Substitutions in an antibody Fv against a DUF1844 protein

The target is a DUF1844 domain-containing protein from Actinomycetota: MSNTPDPENSRTNKTNEAGQEKLAELDRLRNEILSSSPEIVIANHCFGLFELAAIYLSDSPPRLRDATLAIDALAGLAGSIKGRLGEYELEILDGISQLRLAFVQMSTLSTETAKTD

The starting Fv, numbered sequentially along its heavy (H:) and light (L:) chains, is: VH: EVQLQESGPSLVKPSQTLSLTCSVTGDSISSGYWSWIRKFPGNKLEYMGYIYLEPISFYHPSLKSRISITRDTSKNQYYLQLNSVTTEDTATYYCASYRPEVWGAGTTVTVSS VL: DIVLTQSPATLSVTPGDSVSLSCRASQSVLNNLHWYQQKSHESPRLLIKYASTLHSGIPSRFSGSGSGTDFTLSINSVETEDFGMYFCQQDNPFISTFGGGTKLEIK

Predicted structure:
Amino acid sequence: MSNTPDPENSRTNKTNEAGQEKLAELDRLRNEILSSSPEIVIANHCFGLFELAAIYLSDSPPRLRDATLAIDALAGLAGSIKGRLGEYELEILDGISQLRLAFVQMSTLSTETAKTD
Amino acid sequence: EVQLQESGPSLVKPSQTLSLTCSVTGDSISSGYWSWIRKFPGNKLEYMGYIYLEPISFYHPSLKSRISITRDTSKNQYYLQLNSVTTEDTATYYCASYRPEVWGAGTTVTVSS
Amino acid sequence: DIVLTQSPATLSVTPGDSVSLSCRASQSVLNNLHWYQQKSHESPRLLIKYASTLHSGIPSRFSGSGSGTDFTLSINSVETEDFGMYFCQQDNPFISTFGGGTKLEIK
């Protein structure tokens, strides 16, 4: 732990202070989640999957296989909790529909570009 | 450096459609998120919505029935259409990147008879 | 809807003072809260993102703290160029909202 002649109390205090700061941060995060409605916490995870899919679709060239994985994950999540996300459900379902349409468009553009080349 | 510039009418009559253009330089609008935000008299800001990779768009629920955000990548422009305006739509309208980091200069639109 | 309540509505200070502006959310927004400054006749500019991350090019006298529902923007030693409106924004990828603003003005 200590490899110096410094007092154990001094080194212990620095290590404990850093560890206590990290533990306090973890407690703060836990309390934030518990004080939020479960609908918003779960909707944020859905937002993450939506953005992941959009990122894959926007790459050059589009990462179509990876986008499909993200879209299917989002659709599966939304489907398994149908009726339970309150005001966020319609936006998430709309997002899935828009992602699927974008996927088709990006697939078509990739095919047309390849044929032209 | 990304720059955004709004253009369009400064006066619109009630029940008409408000149409604004955002011209973007320094980046392509074919990717990324491109939004419209407005500031009412009294300094209230409203995030109206955004467009992302075609055809992805999201709108404020109170505006969803009458708002449309579209783009023309060949001109590097995107557009706001707000139907059936009332005096409550009088505001300064900003185009902006994403949530947002870069804002346009803003254009003041008055809705009045 | 998530409502952001900023207080005070107006804060009158002398240059050199240190101040804190409050933003409270009606429900937790985790750390998805951002701060903007808007001076007269200018567009808003981003100051702080994700509650506490200073945006590039923003002076270090600005700082942000808080998480969940209670957030603070602090200005250490206010300069004359800092007077104007300050807005908080919660970041919801589908729809976000802004606070009502705090006007920082010279005393």
């Amino acid at each position: 732990m200590s490899n110096t002649p410094d007092p154990e109390n001094s080194r212990t205090n620095k290590t404990n202070e850093a560890g206590q700061e990290k533990l306090a941060e973890l407690d703060r995060l836990r309390n934030e989640i518990l004080s939020s409605s479960p609908e918003i916490v779960i909707a944020n995870h859905c937002f993450g999957l939506f953005e992941l899919a959009a990122i894959y679709l926007s790459d050059s060239p589009p990462r179509l296989r990876d986008a499909t994985l993200a879209i299917d994950a989002l659709a599966g999540l939304a489907g398994s909790i149908k009726g339970r996300l309150g005001e966020y459900e319609l936006e998430i379902l709309d997002g899935i529909s828009q992602l699927r349409l974008a996927f088709v468009q990006m697939s078509t553009l990739s095919t047309e570009t390849a044929k032209t080349d | 450096e990304v720059q955004l510039q709004e253009s369009g009418p400064s006066l619109v009559k009630p029940s008409q459609t408000l149409s604004l253009t955002c011209s973007v330089t320094g980046d392509s609008i074919s990717s990324g998120y491109w939004s419209w935000i407005r500031k009412f008299p009294g300094n209230k800001l409203e995030y109206m919505g955004y467009i992302y990779l075609e055809p992805i768009s999201f709108y404020h629920p109170s505006l969803k029935s009458r708002i449309s955000i579209t783009r023309d990548t060949s001109k590097n422009q995107y557009y706001l259409q707000l139907n059936s305006v009332t005096t409550e739509d009088t505001a300064t309208y900003y185009c902006a990147s994403y949530r947002p980091e870069v804002w346009g200069a803003g254009t003041t639109v008055t809705v009045s008879s | 809807d998530i409502v952001l309540t900023q207080s005070p509505a107006t804060l009158s200070v002398t240059p050199g003072d240190s101040v804190s502006l409050s933003c409270r959310a009606s429900q937790s927004v985790l750390n998805n809260l951002h701060w903007y400054q808007q001076k007269s006749h200018e567009s808003p500019r981003l100051l702080i993102k994700y509650a506490s991350t200073l945006h590039s090019g923003i002076p270090s006298r600005f700082s942000g703290s808080g998480s969940g529902t209670d957030f603070t923007l602090s200005i250490n030693s206010v300069e004359t160029e800092d007077f104007g409106m300050y807005f908080c924004q919660q970041d919801n990828p589908f729809i976000s909202t802004f606070g009502g603003g705090t006007k920082l003005e010279i005393k």

All structures and binding effects here are computed, not measured at the bench.

Design 1 combines H:F58R and L:F94M. H:F58 in CDR-H2 rests on target F50 and G95, and L:F94 in CDR-L3 on target F47, F50, E91 and I92. Predicted affinity is about level, so the starting design remains the incumbent. The arginine keeps F50 and forms a salt bridge with E91, while the methionine keeps only F47 and E91. The new charge pair may offset the lost packing.

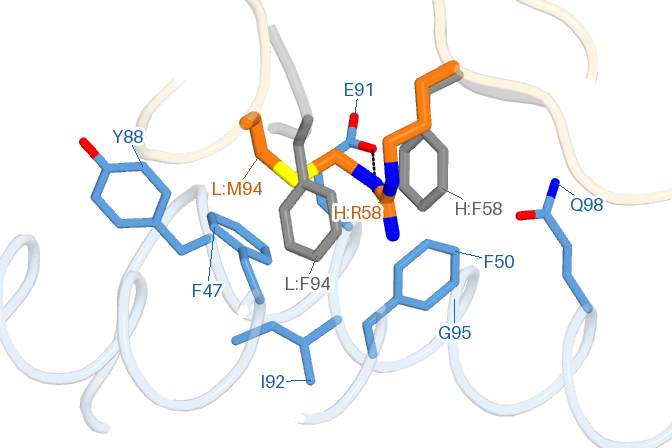
L:F94M and H:F58R, old side chains gray and new ones orange, with target F47, F50, E91 and G95 in blue. Throughout, dashed lines are the polar contacts of just the one model drawn; the text follows the consensus of the predictions, so the two can differ.

Design 2 makes H:P55S, H:F58T and L:L30G. The old residues touch target L101 and A102, F50 and G95, and E32, respectively. Modelled binding worsens sharply. There is no reliable pose to inspect, but removing so much nonpolar surface at once is a plausible cause.

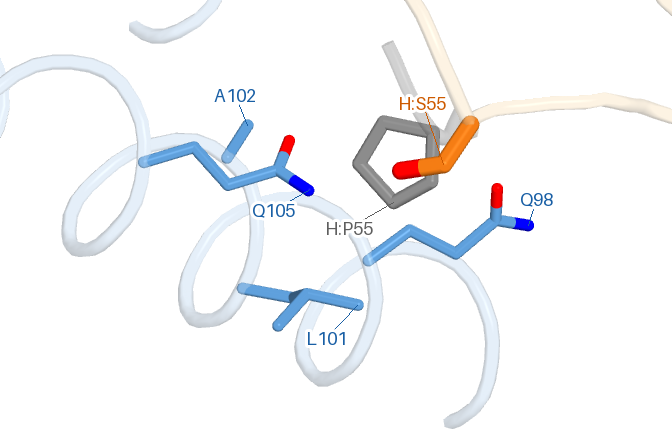
H:P55S laid onto the incumbent's pose, near target L101 and A102.

Design 3 pairs H:Y98F, at a CDR-H3 position with no consistent target contact, with L:F94I, which replaces the ring against target F47 and F50. According to the prediction, the pair makes the binder worse at holding the target. The pose is uncertain. Isoleucine branches close to the backbone and may fit poorly here, though the lost tyrosine hydroxyl could also matter.

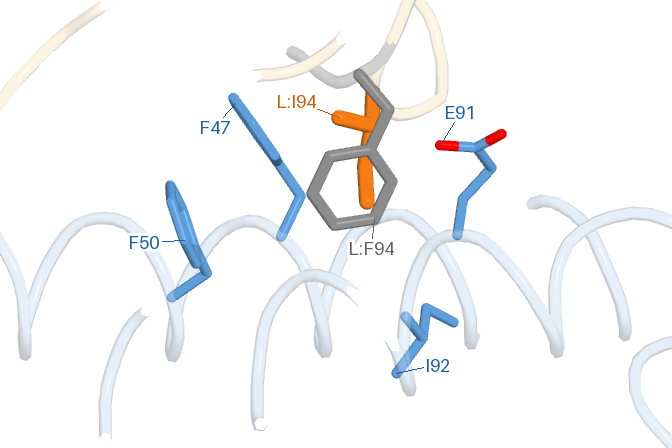
L:F94I beside target F47, F50, E91 and I92.

Design 4 tries H:P55H alone, replacing the proline that lies against target L101 and A102. The variant comes out at about parity in predicted affinity and is not kept. Histidine instead packs against target Q105 and hydrogen bonds to it, apparently an even trade. Proline does not seem essential here.

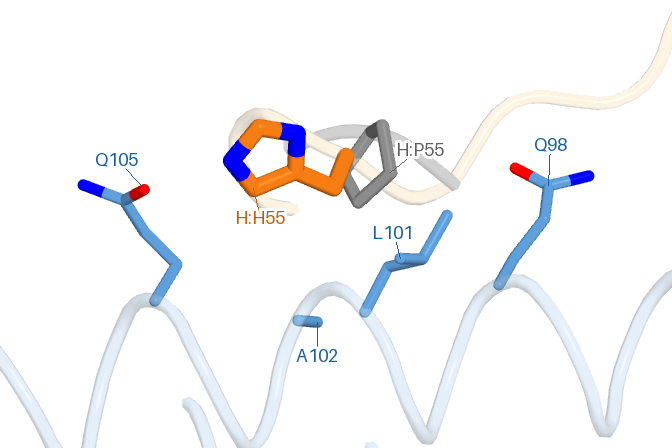
H:P55H with target L101, A102 and Q105.

Design 5 introduces H:L53N and L:S28N. The CDR-H2 leucine contacts target L57 and M106, and the CDR-L1 serine hydrogen bonds to target S36. Predicted binding worsens, and the Fv cannot be placed with confidence. An amide is probably a poor partner for those greasy side chains, and lengthening the serine may spoil its hydrogen bond.

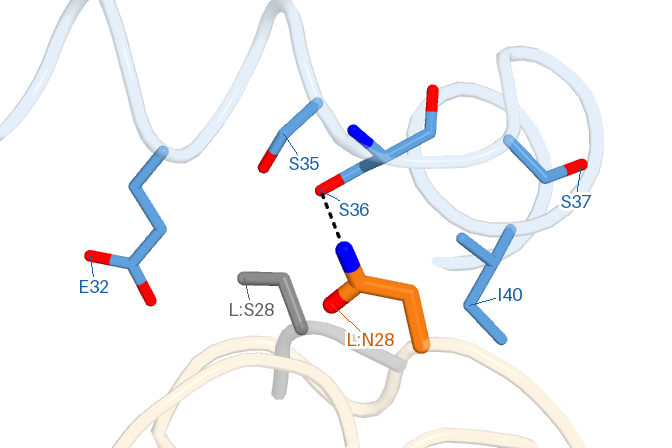
L:S28N near target S35, S36 and S37.

Design 6 carries H:E54Y and H:F58I. The glutamate only grazes target A102 and Q105, while the phenylalanine covers target F50 and G95. The prediction has this binder holding the target less well. With no dependable pose, losing the ring against F50 is one guess and crowding from the tyrosine another.

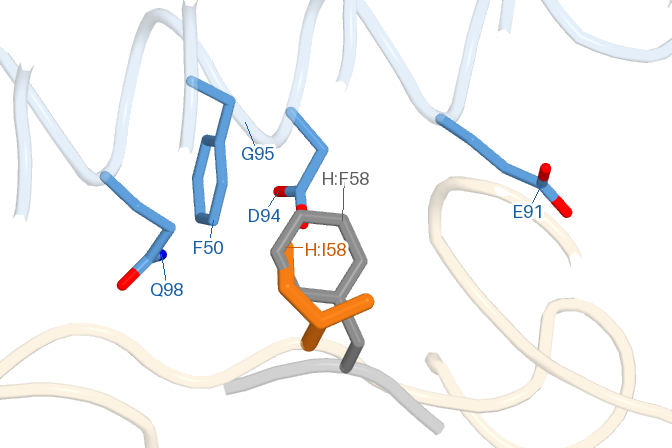
H:F58I with target F50, G95 and Q98.

Design 7 is the single substitution L:P93G, at a CDR-L3 proline that sits against target F47. It brings a gain in predicted affinity and becomes the incumbent. Glycine only brushes F47 and E91, but neighbouring L:F94 gains a backbone hydrogen bond to E91. The salt bridge from H:K64 to E91 goes, as does packing by L:S28 on target S36 and L:S67 on target E32. Glycine's flexibility may let the loop settle well enough to outweigh those losses.

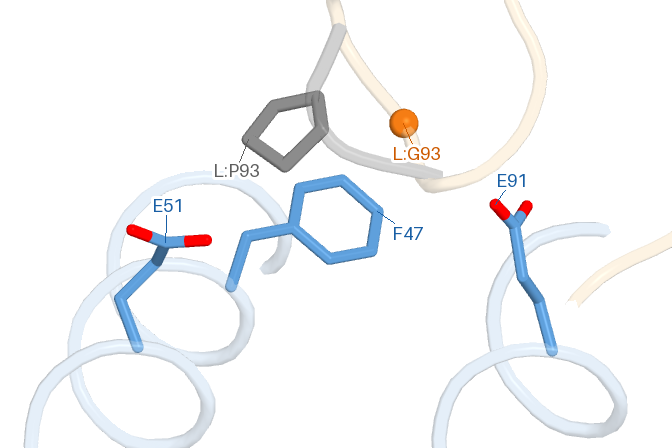
L:P93G beside target F47, E51 and E91.

Design 8 applies H:F58I and L:F94R. Both old rings touch target F50, and L:F94 also meets F47 and E91. Computed binding becomes much worse, with no trustworthy pose. Taking both rings off an aromatic patch while pushing a charge into it is a likely explanation.

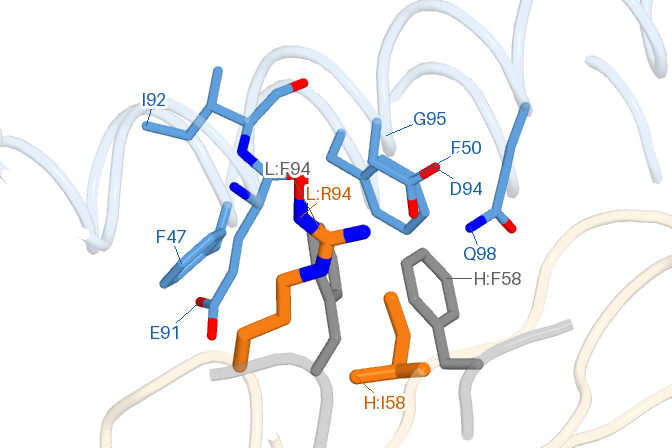
L:F94R and H:F58I around target F47, F50 and E91.

Design 9 brings together H:Y52W, L:N92L and L:F94H. The tyrosine rests on target A54, the asparagine skims target I40, N44, F47 and Y88, and the phenylalanine lies against F47, F50 and E91. According to the prediction, the binder now holds the target better, and all three substitutions carry forward. Tryptophan keeps A54, histidine keeps the old ring's partners and the backbone bond, and leucine packs against N44 and Y88. Elsewhere, L:N32 gains a hydrogen bond to N44 and H:F58 reaches target Q98. The leucine's closer fit may contribute, but its effect is not isolated.

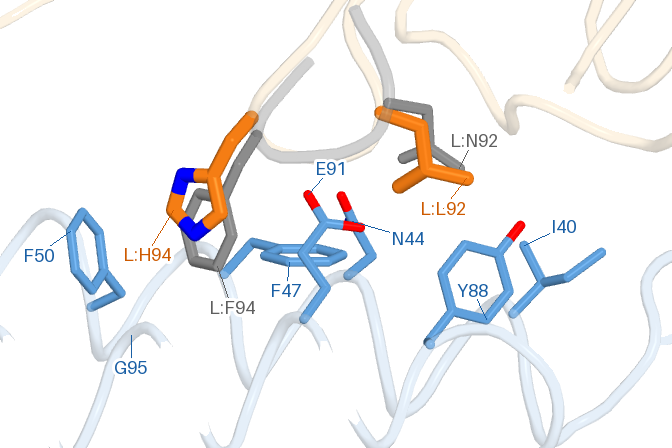
L:F94H and L:N92L with target N44, F47, F50, Y88 and E91.

Design 10 makes H:S31N and H:I56F. The CDR-H1 serine has no stable contact, whereas the isoleucine sits among target F50, Q98 and A102. The result is a loss of predicted affinity. Phenylalanine keeps F50 and Q98 but gives up A102, the asparagine just grazes target N3, and L:Q27 loses a hydrogen bond to target Y88. The larger ring may shift how the Fv sits.

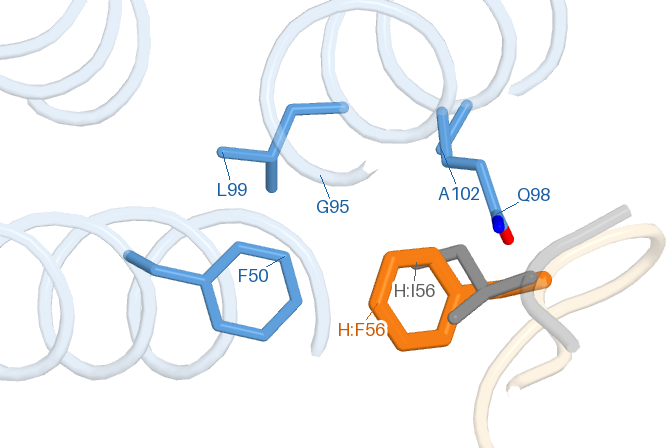
H:I56F among target F50, Q98 and A102.

Design 11 combines H:R99G with the reversion L:H94F. The CDR-H3 arginine forms a salt bridge with target E51, and the histidine contacts target F47, F50 and E91. Binding is predicted to weaken. Phenylalanine retains the histidine's contacts and adds target G95, while glycine makes no lasting contact. That points toward the lost salt bridge or a looser CDR-H3, without clearing the reversion.

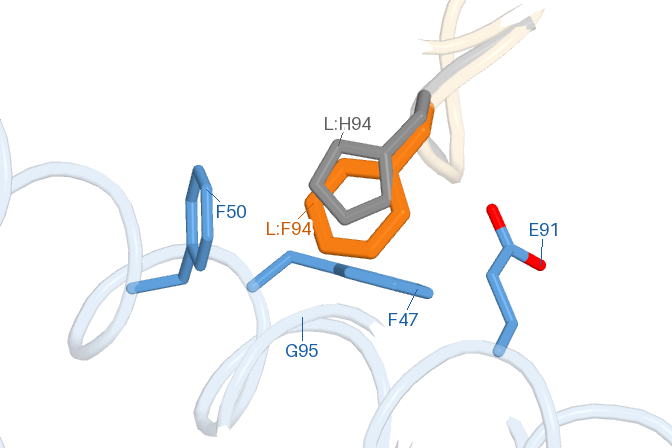
L:H94F with target F47, F50, E91 and G95.

Design 12 tries L:Q27R and L:H94V. The CDR-L1 glutamine hydrogen bonds to target E87 and Y88, and the histidine covers target F47 and F50. The prediction makes this binder far worse at holding the target. No clear pose emerges, but valine may be too short to stand in for a ring, and arginine may not reproduce the glutamine's bonding geometry.

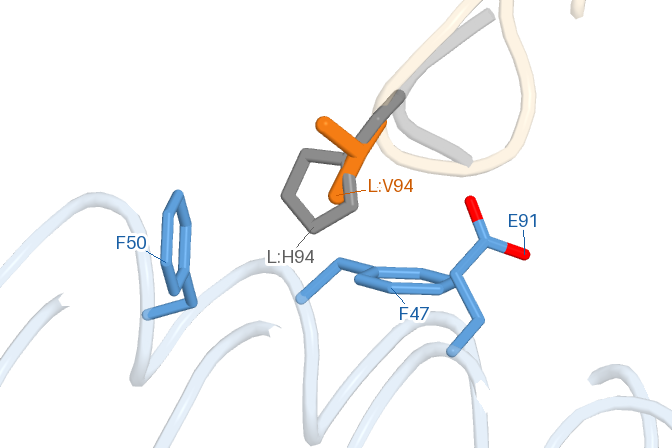
L:H94V beside target F47, F50 and E91.

Design 13 makes H:L53W, L:L92W and L:G93N. H:L53 touches target L57 and M106, L:L92 touches target N44 and Y88, and the glycine hardly reaches F47 and E91. Predicted affinity takes a large loss, and the binding geometry is unresolved. The tryptophans may be too bulky, and asparagine may restrict a loop that benefits from glycine.

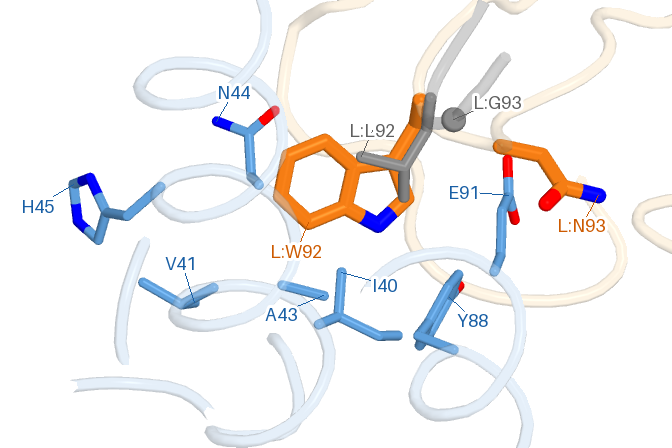
L:L92W and L:G93N laid onto the incumbent's pose, near target I40, N44, Y88 and E91.

Design 14 pairs H:S30T with H:S57K. H:S30 has no regular target contact, and H:S57 makes a backbone hydrogen bond to target Q98. Modelled binding improves, making this the incumbent. Lysine keeps the backbone bond, threonine lightly brushes target S58, and H:L53 loses its packing against target M106. These contacts do not explain the gain.

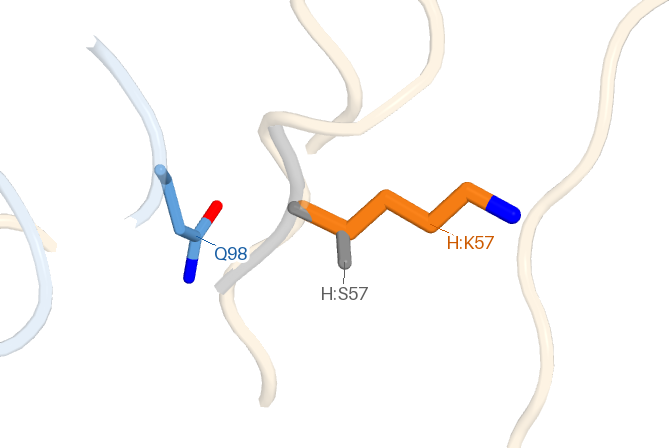
H:S57K next to target Q98.

Design 15 introduces H:T30H, H:W52A and L:Q27M. The threonine grazes target S58, the tryptophan now spans target E51, A54 and I55, and the glutamine bonds to target E87 and Y88. According to the prediction, the binder holds the target far less well. Alanine has no steady contact, methionine only skims target I40, E87 and Y88, and histidine merely brushes S58, D59 and S60. H:Y33 picks up target F50 and H:L53 regains M106, but the lost ring and hydrogen bonds probably cost more.

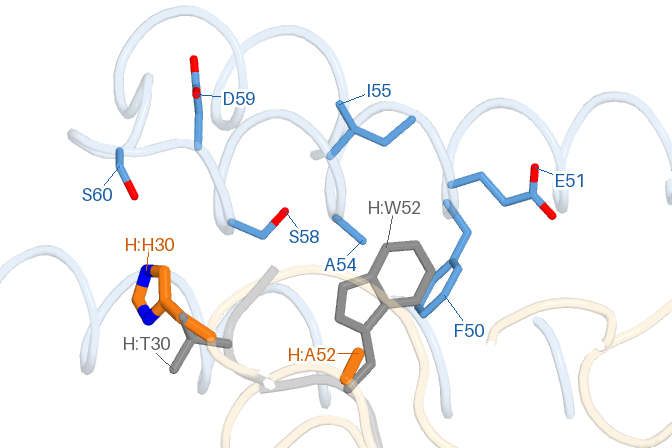
H:W52A and H:T30H with target E51, A54, I55 and S58.

Design 16 makes H:E54D and H:P55A. The glutamate just reaches target Q105, and the proline lies against target L101, A102 and Q105. Predicted affinity gains, and both substitutions are kept. Aspartate still grazes Q105, alanine keeps L101 and A102, and L:L92 picks up its packing against target Y88 again. The local contacts offer little explanation, though CDR-H2 may sit more comfortably without the proline.

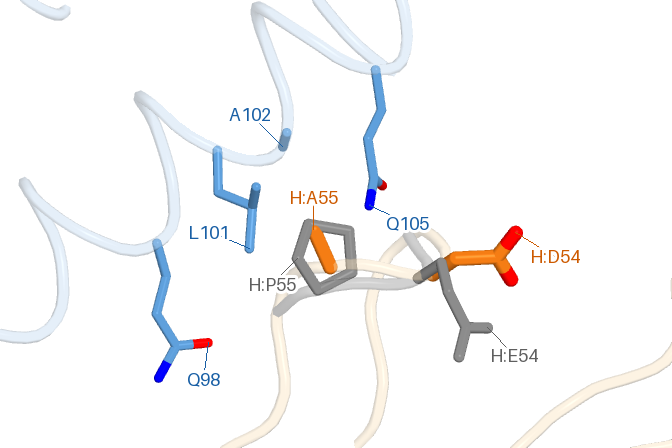
H:P55A and H:E54D near target L101, A102 and Q105.

Design 16 is the best overall, with a confidently modelled interface and far better predicted binding than the start. It carries H:S30T, H:Y52W, H:E54D, H:P55A, H:S57K, L:N92L, L:P93G and L:F94H: VH: EVQLQESGPSLVKPSQTLSLTCSVTGDSITSGYWSWIRKFPGNKLEYMGYIWLDAIKFYHPSLKSRISITRDTSKNQYYLQLNSVTTEDTATYYCASYRPEVWGAGTTVTVSS VL: DIVLTQSPATLSVTPGDSVSLSCRASQSVLNNLHWYQQKSHESPRLLIKYASTLHSGIPSRFSGSGSGTDFTLSINSVETEDFGMYFCQQDLGHISTFGGGTKLEIK

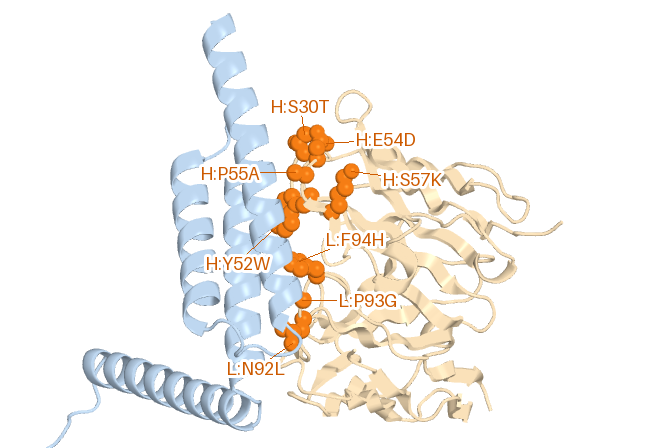
The whole final complex, with the target pale blue, the binder pale orange and side chains that differ from the start as orange spheres.

The predictions favor a binder that covers the target's helices with CDR-H2 and CDR-L3. Around target F47 and F50, they favor rings at H:58 and L:94, with glycine at L:93 and a backbone hydrogen bond from L:94 to target E91. CDR-H2 does best with a large aromatic at H:52 over target E51, A54 and I55, leucine at H:53 against L57 and M106, alanine at H:55 beside L101 and A102, and isoleucine at H:56 between F50 and A102. Leucine at L:92 suits target N44 and Y88. Polar contacts worth preserving run from L:Q27 to target E87 and Y88, L:S28 to S36, L:N32 to N44 and the H:57 backbone to Q98. Arginine at H:99 also looks worth keeping.

The predictions disfavor beta-branched residues at H:58 or L:94, extra bulk at H:53, H:56 or L:92, asparagine at H:53 and alanine at H:52. Charge seems to depend on placement: arginine at H:58 reaches target E91 in a design that breaks even, whereas arginine at L:94 appears in one predicted to bind far worse. Only L:P93G and H:P55H are tested alone, so the other preferences are inferences from combined substitutions.